Side-chain substitutions in a nanobody directed at a bacterial DUF4160 protein

The site on this bacterial DUF4160 domain-containing protein posed a problem of mixed chemistry. Its helices and strands presented aliphatic and aromatic side chains, while its loops carried acidic ones. A binder had to cover the nonpolar surface without burying polar groups that lacked a partner. The structures and binding outcomes below were computational estimates, and none was measured.

Target sequence: MPKLFEYLGIIIMFYSNEHEPIHVHGKFQGMESKAELIIIDGKLVDILIKEVRGKRPLEPAKQKDFKEFVAAFSDQIIQRWIDYFVYHKSITCIHIEGRVKR

Starting nanobody (VHH) sequence: EVQLVESGGGVVQPGGSLRLSCAASGFISRAIVSYWYRQAAGIERELIASIIYTGKIRYADSVKGRFTISRDNSENTMYLQMNSLRAEDTGLYYCVKLYQNRALGGRNQKVWGQGTLVTVSS

The predicted pose of the binder on its target:
């Protein structure tokens, strides 16, 4: 599955299939969490952080960094999901410099 | 249950125009992606136009500049305006929607219409 971003050492990537809710995984030093993007009536209304079966979750500071990134880049994550699963395009990983705002 | 019904197909001369409609019935939700596909006899389906929930649109090179996808304000009806039609545009035209279905625990569901036939001939 393609890597989408690298942010503060966290590798953000797809592991989903097209039938599951849009989600990304954040991987850091062998730990891993996932973020599900909840879309209701065509709008993003929430981002849920969940555990990955068989993986230790990100530590609290890294989980906060991961959630903040997903919130800030949610439109790009959704667009790249569409590019990959709907348009079958290759995805290039983007290294994000510095901290995201908000 | 969501059903998609295409309409507006028919017979038209080369250079002519048609406007296809796709109406959704049942559970009405704003789609993540809405698409038009077409299929000529003996050929695999071709994705020709799409519009995502943000309004961003893409077209296949084969129709770019001639076809326009749009949707109404309620997003329960989608259109394909087809201008400068060519014989190669003959085929069965399908609308397709991908949406997150709350009744299925938020899983994405891809729904196809039955198709509307477009014939471009002299």
């Amino acid at each position: 599955m393609p890597k989408l971003f690298e942010y503060l050492g966290i590798i953000i990537m797809f592991y989903s299939n097209e039938h599951e809710p849009i989600h990304v995984h954040g991987k850091f030093q062998g730990m891993e969490s996932k973020a599900e993007l909840i879309i209701i009536d065509g709008k993003l209304v929430d981002i849920l952080i969940k555990e990955v079966r068989g993986k230790r979750p990100l530590e609290p500071a890294k989980q906060k960094d991961f959630k903040e990134f997903v919130a800030a880049f949610s439109d790009q994550i959704i667009q790249r999901w569409i590019d990959y699963f709907v348009y079958h395009k290759s995805i290039t990983c983007i290294h994000i410099e510095g901290r995201v705002k908000r | 249950e969501v059903q998609l019904v295409e309409s507006g197909g028919g017979v038209v001369q080369p250079g002519g125009s048609l406007r296809l409609s796709c109406a959704a019935s049942g559970f009405i939700s704003r789609a993540i992606v809405s698409y038009w596909y077409r299929q000529a006899a003996g050929i695999e389906r071709e994705l020709i136009a799409s519009i995502i929930y943000t309004g961003k649109i893409r077209y296949a090179d084969s129709v770019k500049g001639r076809f326009t996808i749009s949707r109404d304000n309620s997003e329960n009806t989608m259109y394909l305006q087809m201008n400068s039609l060519r014989a190669e545009d003959t085929g069965l035209y399908y609308c397709v929607k991908l949406y997150q279905n709350r009744a299925l625990g938020g899983r994405n569901q891809k729904v196809w219409g039955q198709g509307t036939l477009v014939t471009v001939s002299s």

Residues were numbered sequentially along each chain, not by an antibody scheme. Each step applied substitutions to the running best, initially the starting nanobody, and was compared with it. Substitutions always came in groups, so explanations involving a single residue are inferences.

In step 1, Tyr53Gly and Arg58His in CDR2 seemed to hurt predicted binding greatly and were discarded. Binder Tyr53 had rested against target Gly42 and Ile78 and hydrogen-bonded to Asp75, while binder Arg58 had formed a salt bridge with target Asp83. The variant could not be placed reliably, but glycine had no side chain to replace the tyrosine ring or hydroxyl.

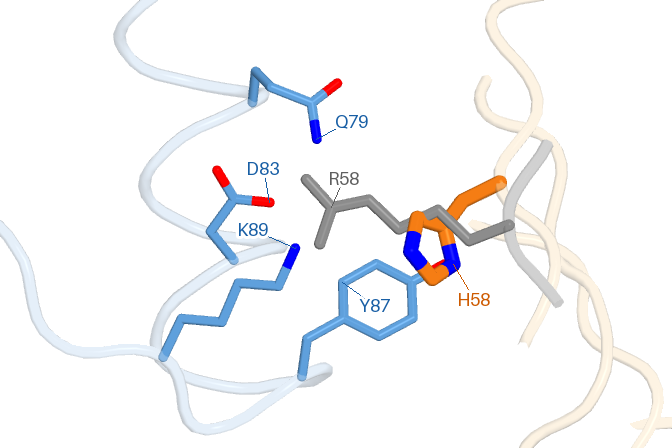
Arg58His is shown with the old side chain in gray, the new one in orange, and target Gln79, Asp83, Tyr87 and Lys89 in blue. The close-ups each come from a single predicted structure, whose polar contacts are dashed; a bond that most other predictions lack is treated as absent in the text.

For Val33Phe in CDR1 and Tyr53Ser in step 2, predicted binding was far lower, and neither was kept. Binder Val33 had contacted the target helix at Ile82. No dependable complex emerged; phenylalanine may have crowded the helix, or serine may have been too short to reach the tyrosine's partners.

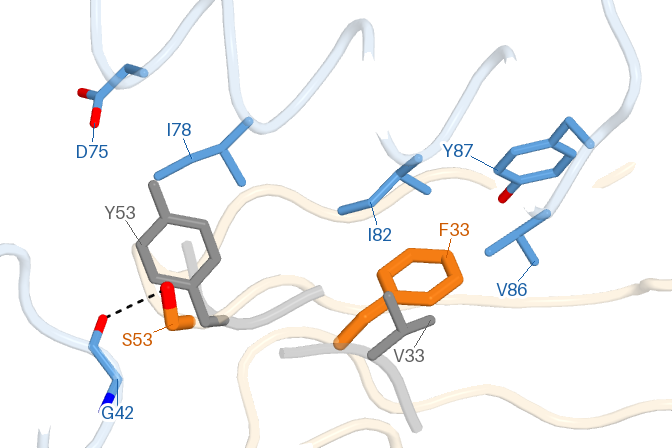
Tyr53Ser and Val33Phe are shown with target Gly42, Asp75, Ile78 and Ile82.

In step 3, there was reason to expect that Arg107Lys and Asn108Asp in CDR3 weakened binding, and both were dropped. Binder Arg107 had only grazed the target, whereas binder Asn108 had hydrogen-bonded to the backbone of target Glu18, His19 and Glu20. The new arrangement was uncertain, but a carboxylate plausibly suited this acidic loop poorly.

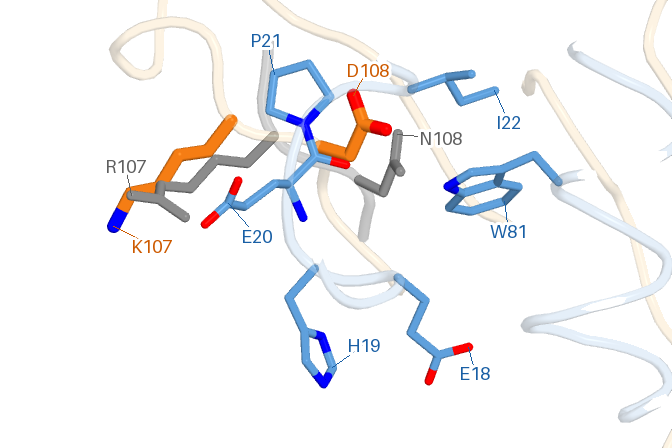
Asn108Asp and Arg107Lys are shown with target Glu18 through Ile22 and Trp81.

Ser50Asp, Arg107Ser and Asn108Tyr, applied in step 4, yielded predicted binding about equal to that of the running best, which was retained. In CDR2, Asp50 preserved the serine's hydrogen bond to target Tyr87, and binder position 107 remained peripheral. Binder Tyr108 traded hydrogen bonds for packing against target Glu20, Pro21, Ile22 and Trp81, while binder Gln100 lost its bond to the target Ile39 backbone. Gains and losses may have cancelled.

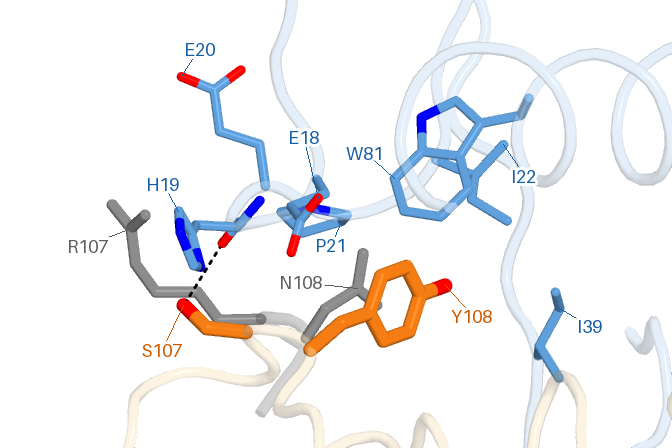
Asn108Tyr and Arg107Ser are shown with target His19, Glu20, Pro21, Ile22 and Trp81.

In step 5, Ile28Arg and Ser50Arg appeared to damage computed binding severely and were rejected. Binder Ile28 in CDR1 had made no consistent contact. The variant had no reliable placement, but a long, charged arginine may not have fitted where binder Ser50 met target Tyr87.

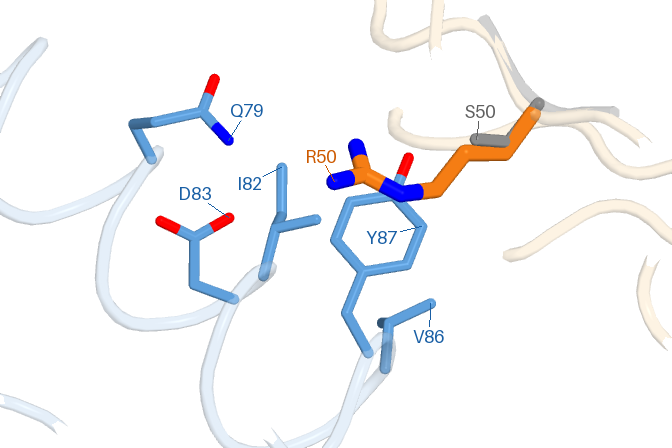
Ser50Arg is overlaid on the earlier design's pose beside target Gln79, Asp83 and Tyr87.

For Ile32Leu, Arg58Tyr and Asn108Val in step 6, predicted binding was higher, and the variant became the running best. In CDR1, Leu32 still touched target Ile22 but exchanged target Ile82 for Ile39. Binder Tyr58 lay against target Tyr87, giving up both the salt bridge and a like-charge approach to target Lys89. Binder Val108 met target Trp81 in place of the loop hydrogen bonds. Nonpolar packing may have outweighed the lost polar contacts.

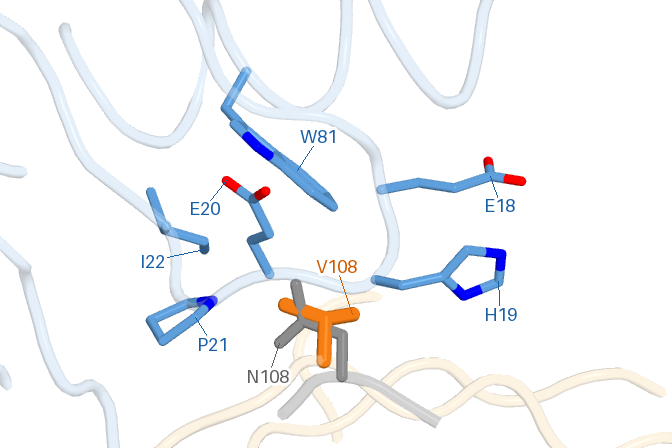
Asn108Val is shown with target Glu18 through Ile22 and Trp81.

In step 7, Tyr58Lys and Leu98Ile were expected to strengthen binding, and both were carried forward. Binder Lys58 still contacted target Tyr87, although it returned a positive charge to the vicinity of target Lys89. In CDR3, Ile98 touched target Trp81 as leucine had. These contacts did not explain the gain.

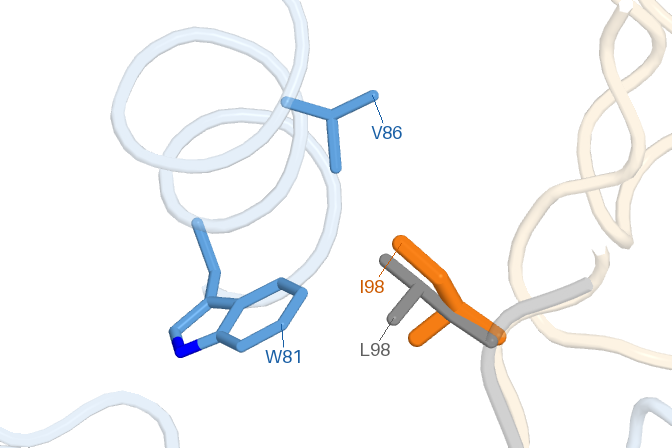
Leu98Ile is shown with target Trp81 and Val86.

Leu32Phe, Val33Trp and Ser50Thr in step 8 yielded a much looser predicted binder and were discarded. Binder Leu32 had fitted against target Ile22 and Ile39, and binder Val33 against target Ile82 and Val86. No trustworthy complex was obtained. Adjacent aromatic rings may have overfilled this space, and threonine's extra methyl group may have disturbed the bond to target Tyr87.

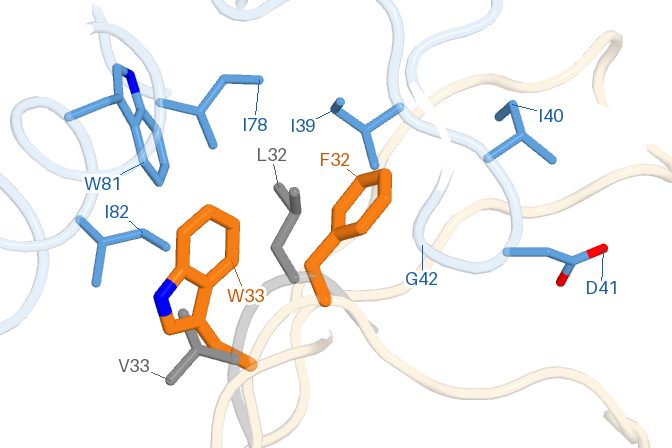
Val33Trp and Leu32Phe are overlaid on the earlier design's pose beside target Ile39, Ile78, Trp81 and Ile82.

In step 9, Gln100Phe, Arg102Glu and Gly106Met in CDR3 seemed to hurt modelled binding and were not kept. Binder Phe100 touched target Ile22 and Ile39 but lacked the amide with which glutamine could bond to the backbone of target Leu37 and Ile39. Binder Glu102 lost the arginine's contact with target Ile40, and CDR1 lost contacts with target Asp41. New packing by binder Met106 against target Ile38 and Ile40 apparently did not compensate.

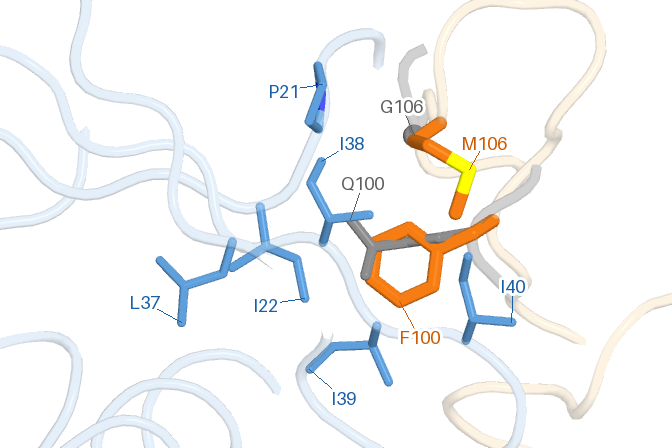
Gln100Phe and Gly106Met are shown with target Ile22 and Leu37 through Ile40.

For Tyr35Leu in CDR1 and Lys58Tyr in step 10, computed binding was higher, giving a new running best. Binder Leu35 and Tyr58 only brushed target Val86 and Tyr87, respectively, where their predecessors had packed. Binder Val108 gained contact with target His19, while binder Ile98 left target Trp81. Relief of repulsion near target Lys89 may have helped, although the reverse substitution had accompanied the gain in step 7, leaving the cause unresolved.

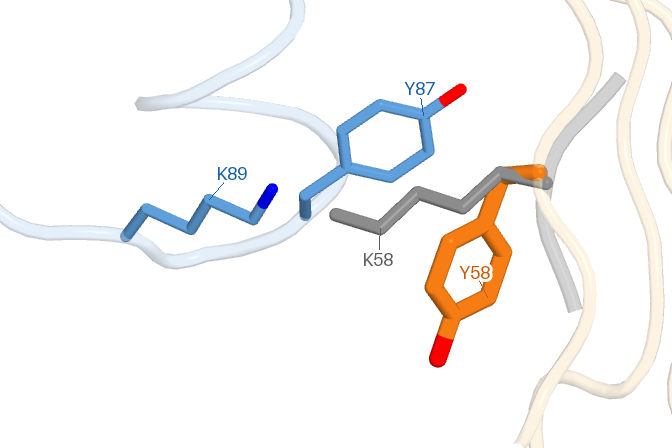
Lys58Tyr is shown with target Tyr87 and Lys89.

In step 11, there was reason to expect much weaker binding from Ser29Arg, Val33Phe and Ser50Glu, which were rejected. In CDR1, Arg29 gained a main-chain hydrogen bond with target Asp41, and Phe33 still contacted target Ile82. Binder Glu50, however, lost the hydrogen bond to target Tyr87. Because aspartate had preserved that bond, length was a likelier problem than charge.

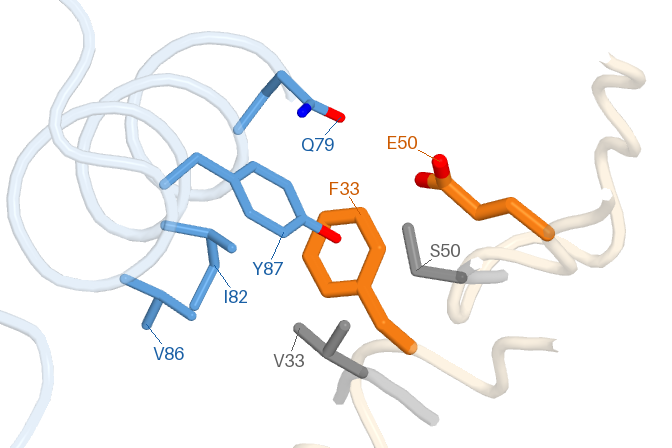
Val33Phe and Ser50Glu are shown with target Gln79, Ile82, Val86 and Tyr87.

Gly105Phe and Arg107His in step 12 yielded a binder predicted to be roughly equivalent to the running best and were not adopted. Binder Phe105 only skimmed target Pro21, and binder His107 lay against that proline as arginine had. This part of CDR3 seemed to accept rings without benefiting from them.

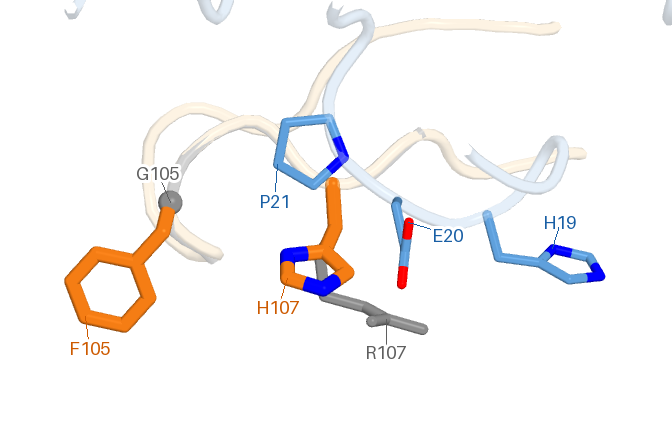
Arg107His and Gly105Phe are shown with target His19, Glu20 and Pro21.

In step 13, Ser50Trp, Gly106Gln and Val108Leu appeared to hurt predicted binding greatly and were dropped. Binder Gly106 had been marginal, while binder Val108 had contacted target Trp81 and His19 and shared a backbone hydrogen bond with the latter. The variant's position was unresolved. An indole replacing the small serine beside target Tyr87 was a plausible obstacle, though the larger leucine may have contributed.

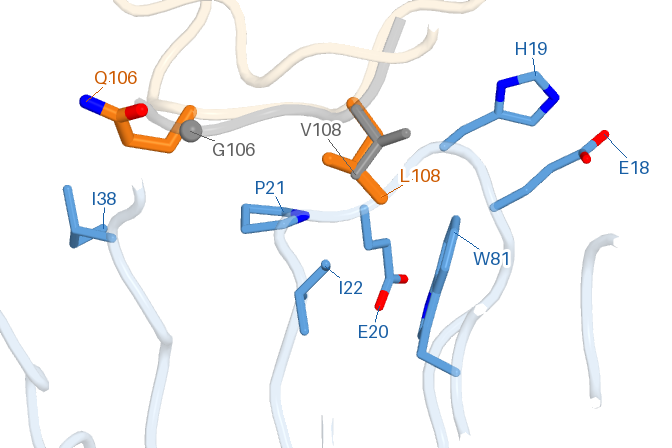
Val108Leu and Gly106Gln are shown with target His19, Pro21, Ile38 and Trp81.

For Leu32Met and Ser50Ile in step 14, modelled binding was far lower, and the running best stood. Binder Met32 kept the leucine's contacts with target Ile22 and Trp81 but lost Ile39. Binder Ile50 touched target Tyr87 without a hydroxyl to bond to it. A new hydrogen bond from binder Tyr58 to target Gln79 apparently did not offset these losses.

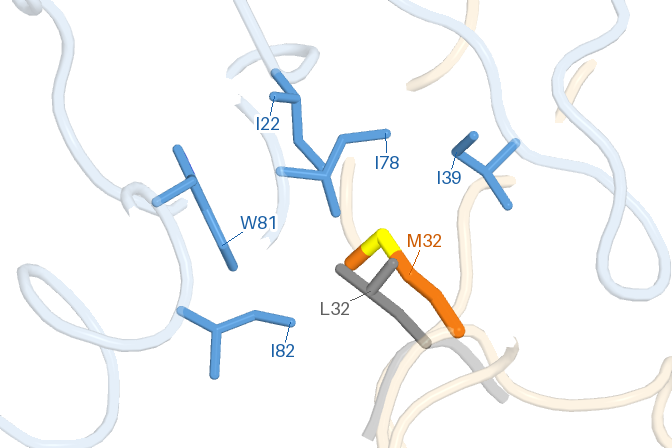
Leu32Met is shown with target Ile22, Ile39 and Trp81.

In step 15, Leu32Arg and Arg107Lys were expected to make binding much weaker and were discarded. Binder Arg32 reached target Ile22 and Ile39 but not Trp81, and placing its charge among nonpolar residues was probably costly. Binder Lys107 made only glancing contact with target Pro21, and binder Gln100 lost its bond to the target Ile39 backbone.

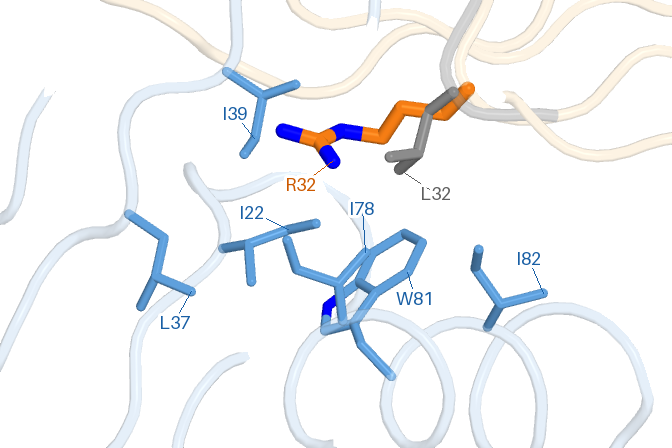
Leu32Arg is shown with target Ile22, Leu37, Ile39 and Trp81.

Leu32Ser and Arg102Phe in step 16 yielded a far looser predicted binder and were not kept. Binder Phe102 spread across target Ile38, Ile39 and Ile40, but binder Ser32 retained only a faint contact with target Ile39. The small polar residue probably left the hydrophobic patch poorly covered.

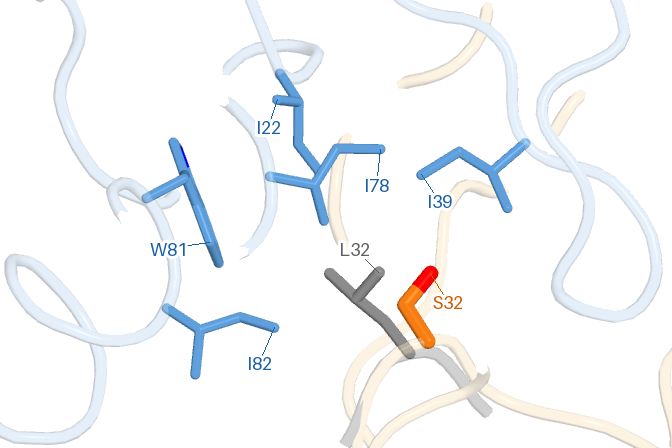
Leu32Ser is shown with target Ile22, Ile39 and Trp81.

In step 17, Ile98Leu, Arg107Met and Val108Thr seemed to hurt computed binding and were rejected. Binder residue 98 shifted from target Val86 to Trp81, and binder residue 107 from target Pro21 to His19. Binder Thr108 still touched target Trp81 but bonded to the backbone of Glu20 instead of His19, while binder Gln100 lost contact with target Ile22. CDR3 may have seated less well.

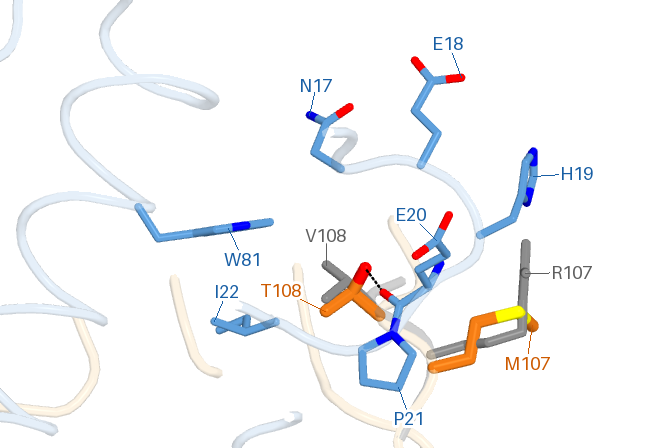
Val108Thr and Arg107Met are shown with target His19, Glu20, Pro21 and Trp81.

For Ser50Leu, Tyr53Arg and Ile98Leu in step 18, predicted binding was far lower, and none was retained. The variant could not be positioned with confidence. Binder Leu50 lacked a hydroxyl for target Tyr87, and although arginine could in principle pair with target Asp75, it probably replaced the tyrosine ring poorly against target Ile39, Gly42 and Ile78.

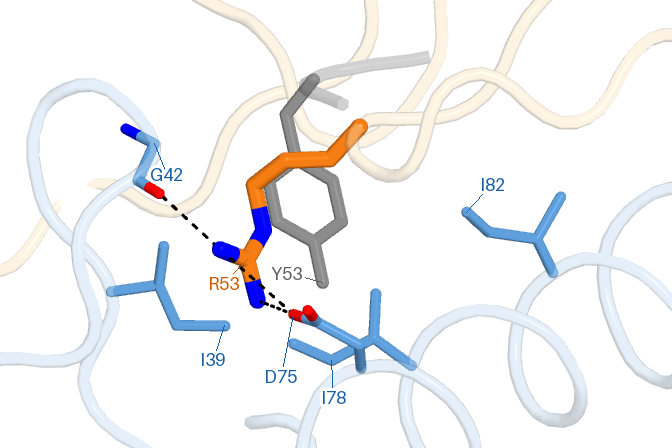
Tyr53Arg is shown with target Ile39, Gly42, Asp75 and Ile78.

In step 19, there was reason to expect that Ile52Phe and Ile98Met weakened binding, and both were dropped. In CDR2, Phe52 extended from target Ile82 to Ile78 and Gln79, while binder Met98 reached target Trp81 as well as Val86. However, binder Leu32 and Gln100 lost contact with target Ile22, and binder Val108 lost its backbone bond with target His19. Added bulk against the helix may have drawn the binder away from the loop.

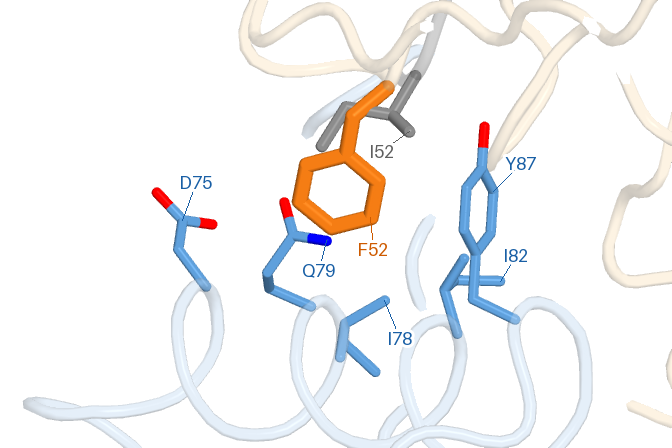
Ile52Phe is shown with target Ile78, Gln79 and Ile82.

The best design overall came from step 10 and differed from the start by Ile32Leu, Tyr35Leu, Arg58Tyr, Leu98Ile and Asn108Val. Its predicted binding was far better than that of the starting nanobody, and its interface was modelled with moderate confidence.

Final sequence: EVQLVESGGGVVQPGGSLRLSCAASGFISRALVSLWYRQAAGIERELIASIIYTGKIYYADSVKGRFTISRDNSENTMYLQMNSLRAEDTGLYYCVKIYQNRALGGRVQKVWGQGTLVTVSS

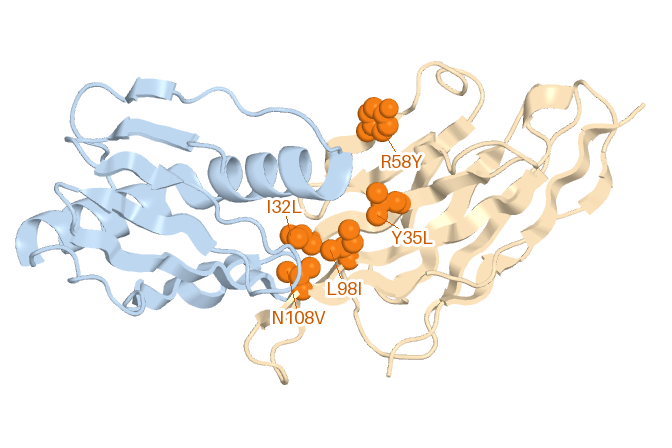
The final complex is shown with the target in pale blue, the binder in pale orange, and side chains that differ from the start as orange spheres.

The predictions favored moderately sized aliphatic side chains over the target's nonpolar surface. Binder Leu32 covered target Ile22, Ile39 and Trp81; binder Val33 and Ile52 met target Ile82; binder Ile98 met target Val86; and binder Val108 lay against target His19 and Trp81. Around these, the favored polar groups each had a partner. Binder position 50 suited a small residue able to hydrogen-bond to target Tyr87, binder Tyr53 combined ring packing with a bond to target Asp75, and binder Gln100 engaged the backbone of target Leu37 and Ile39. Binder positions 58, 105 and 107 appeared more permissive.

Although no substitution was tested alone, the predictions argued against aromatic bulk at binder positions 32, 33 and 52, a charged, small polar or flexible replacement for Leu32, a long or branched residue at 50, an acid at 108, and removal of Tyr53 or Gln100. They favored engaging the target's helix, strand and loop together over adding contact with one at the expense of another.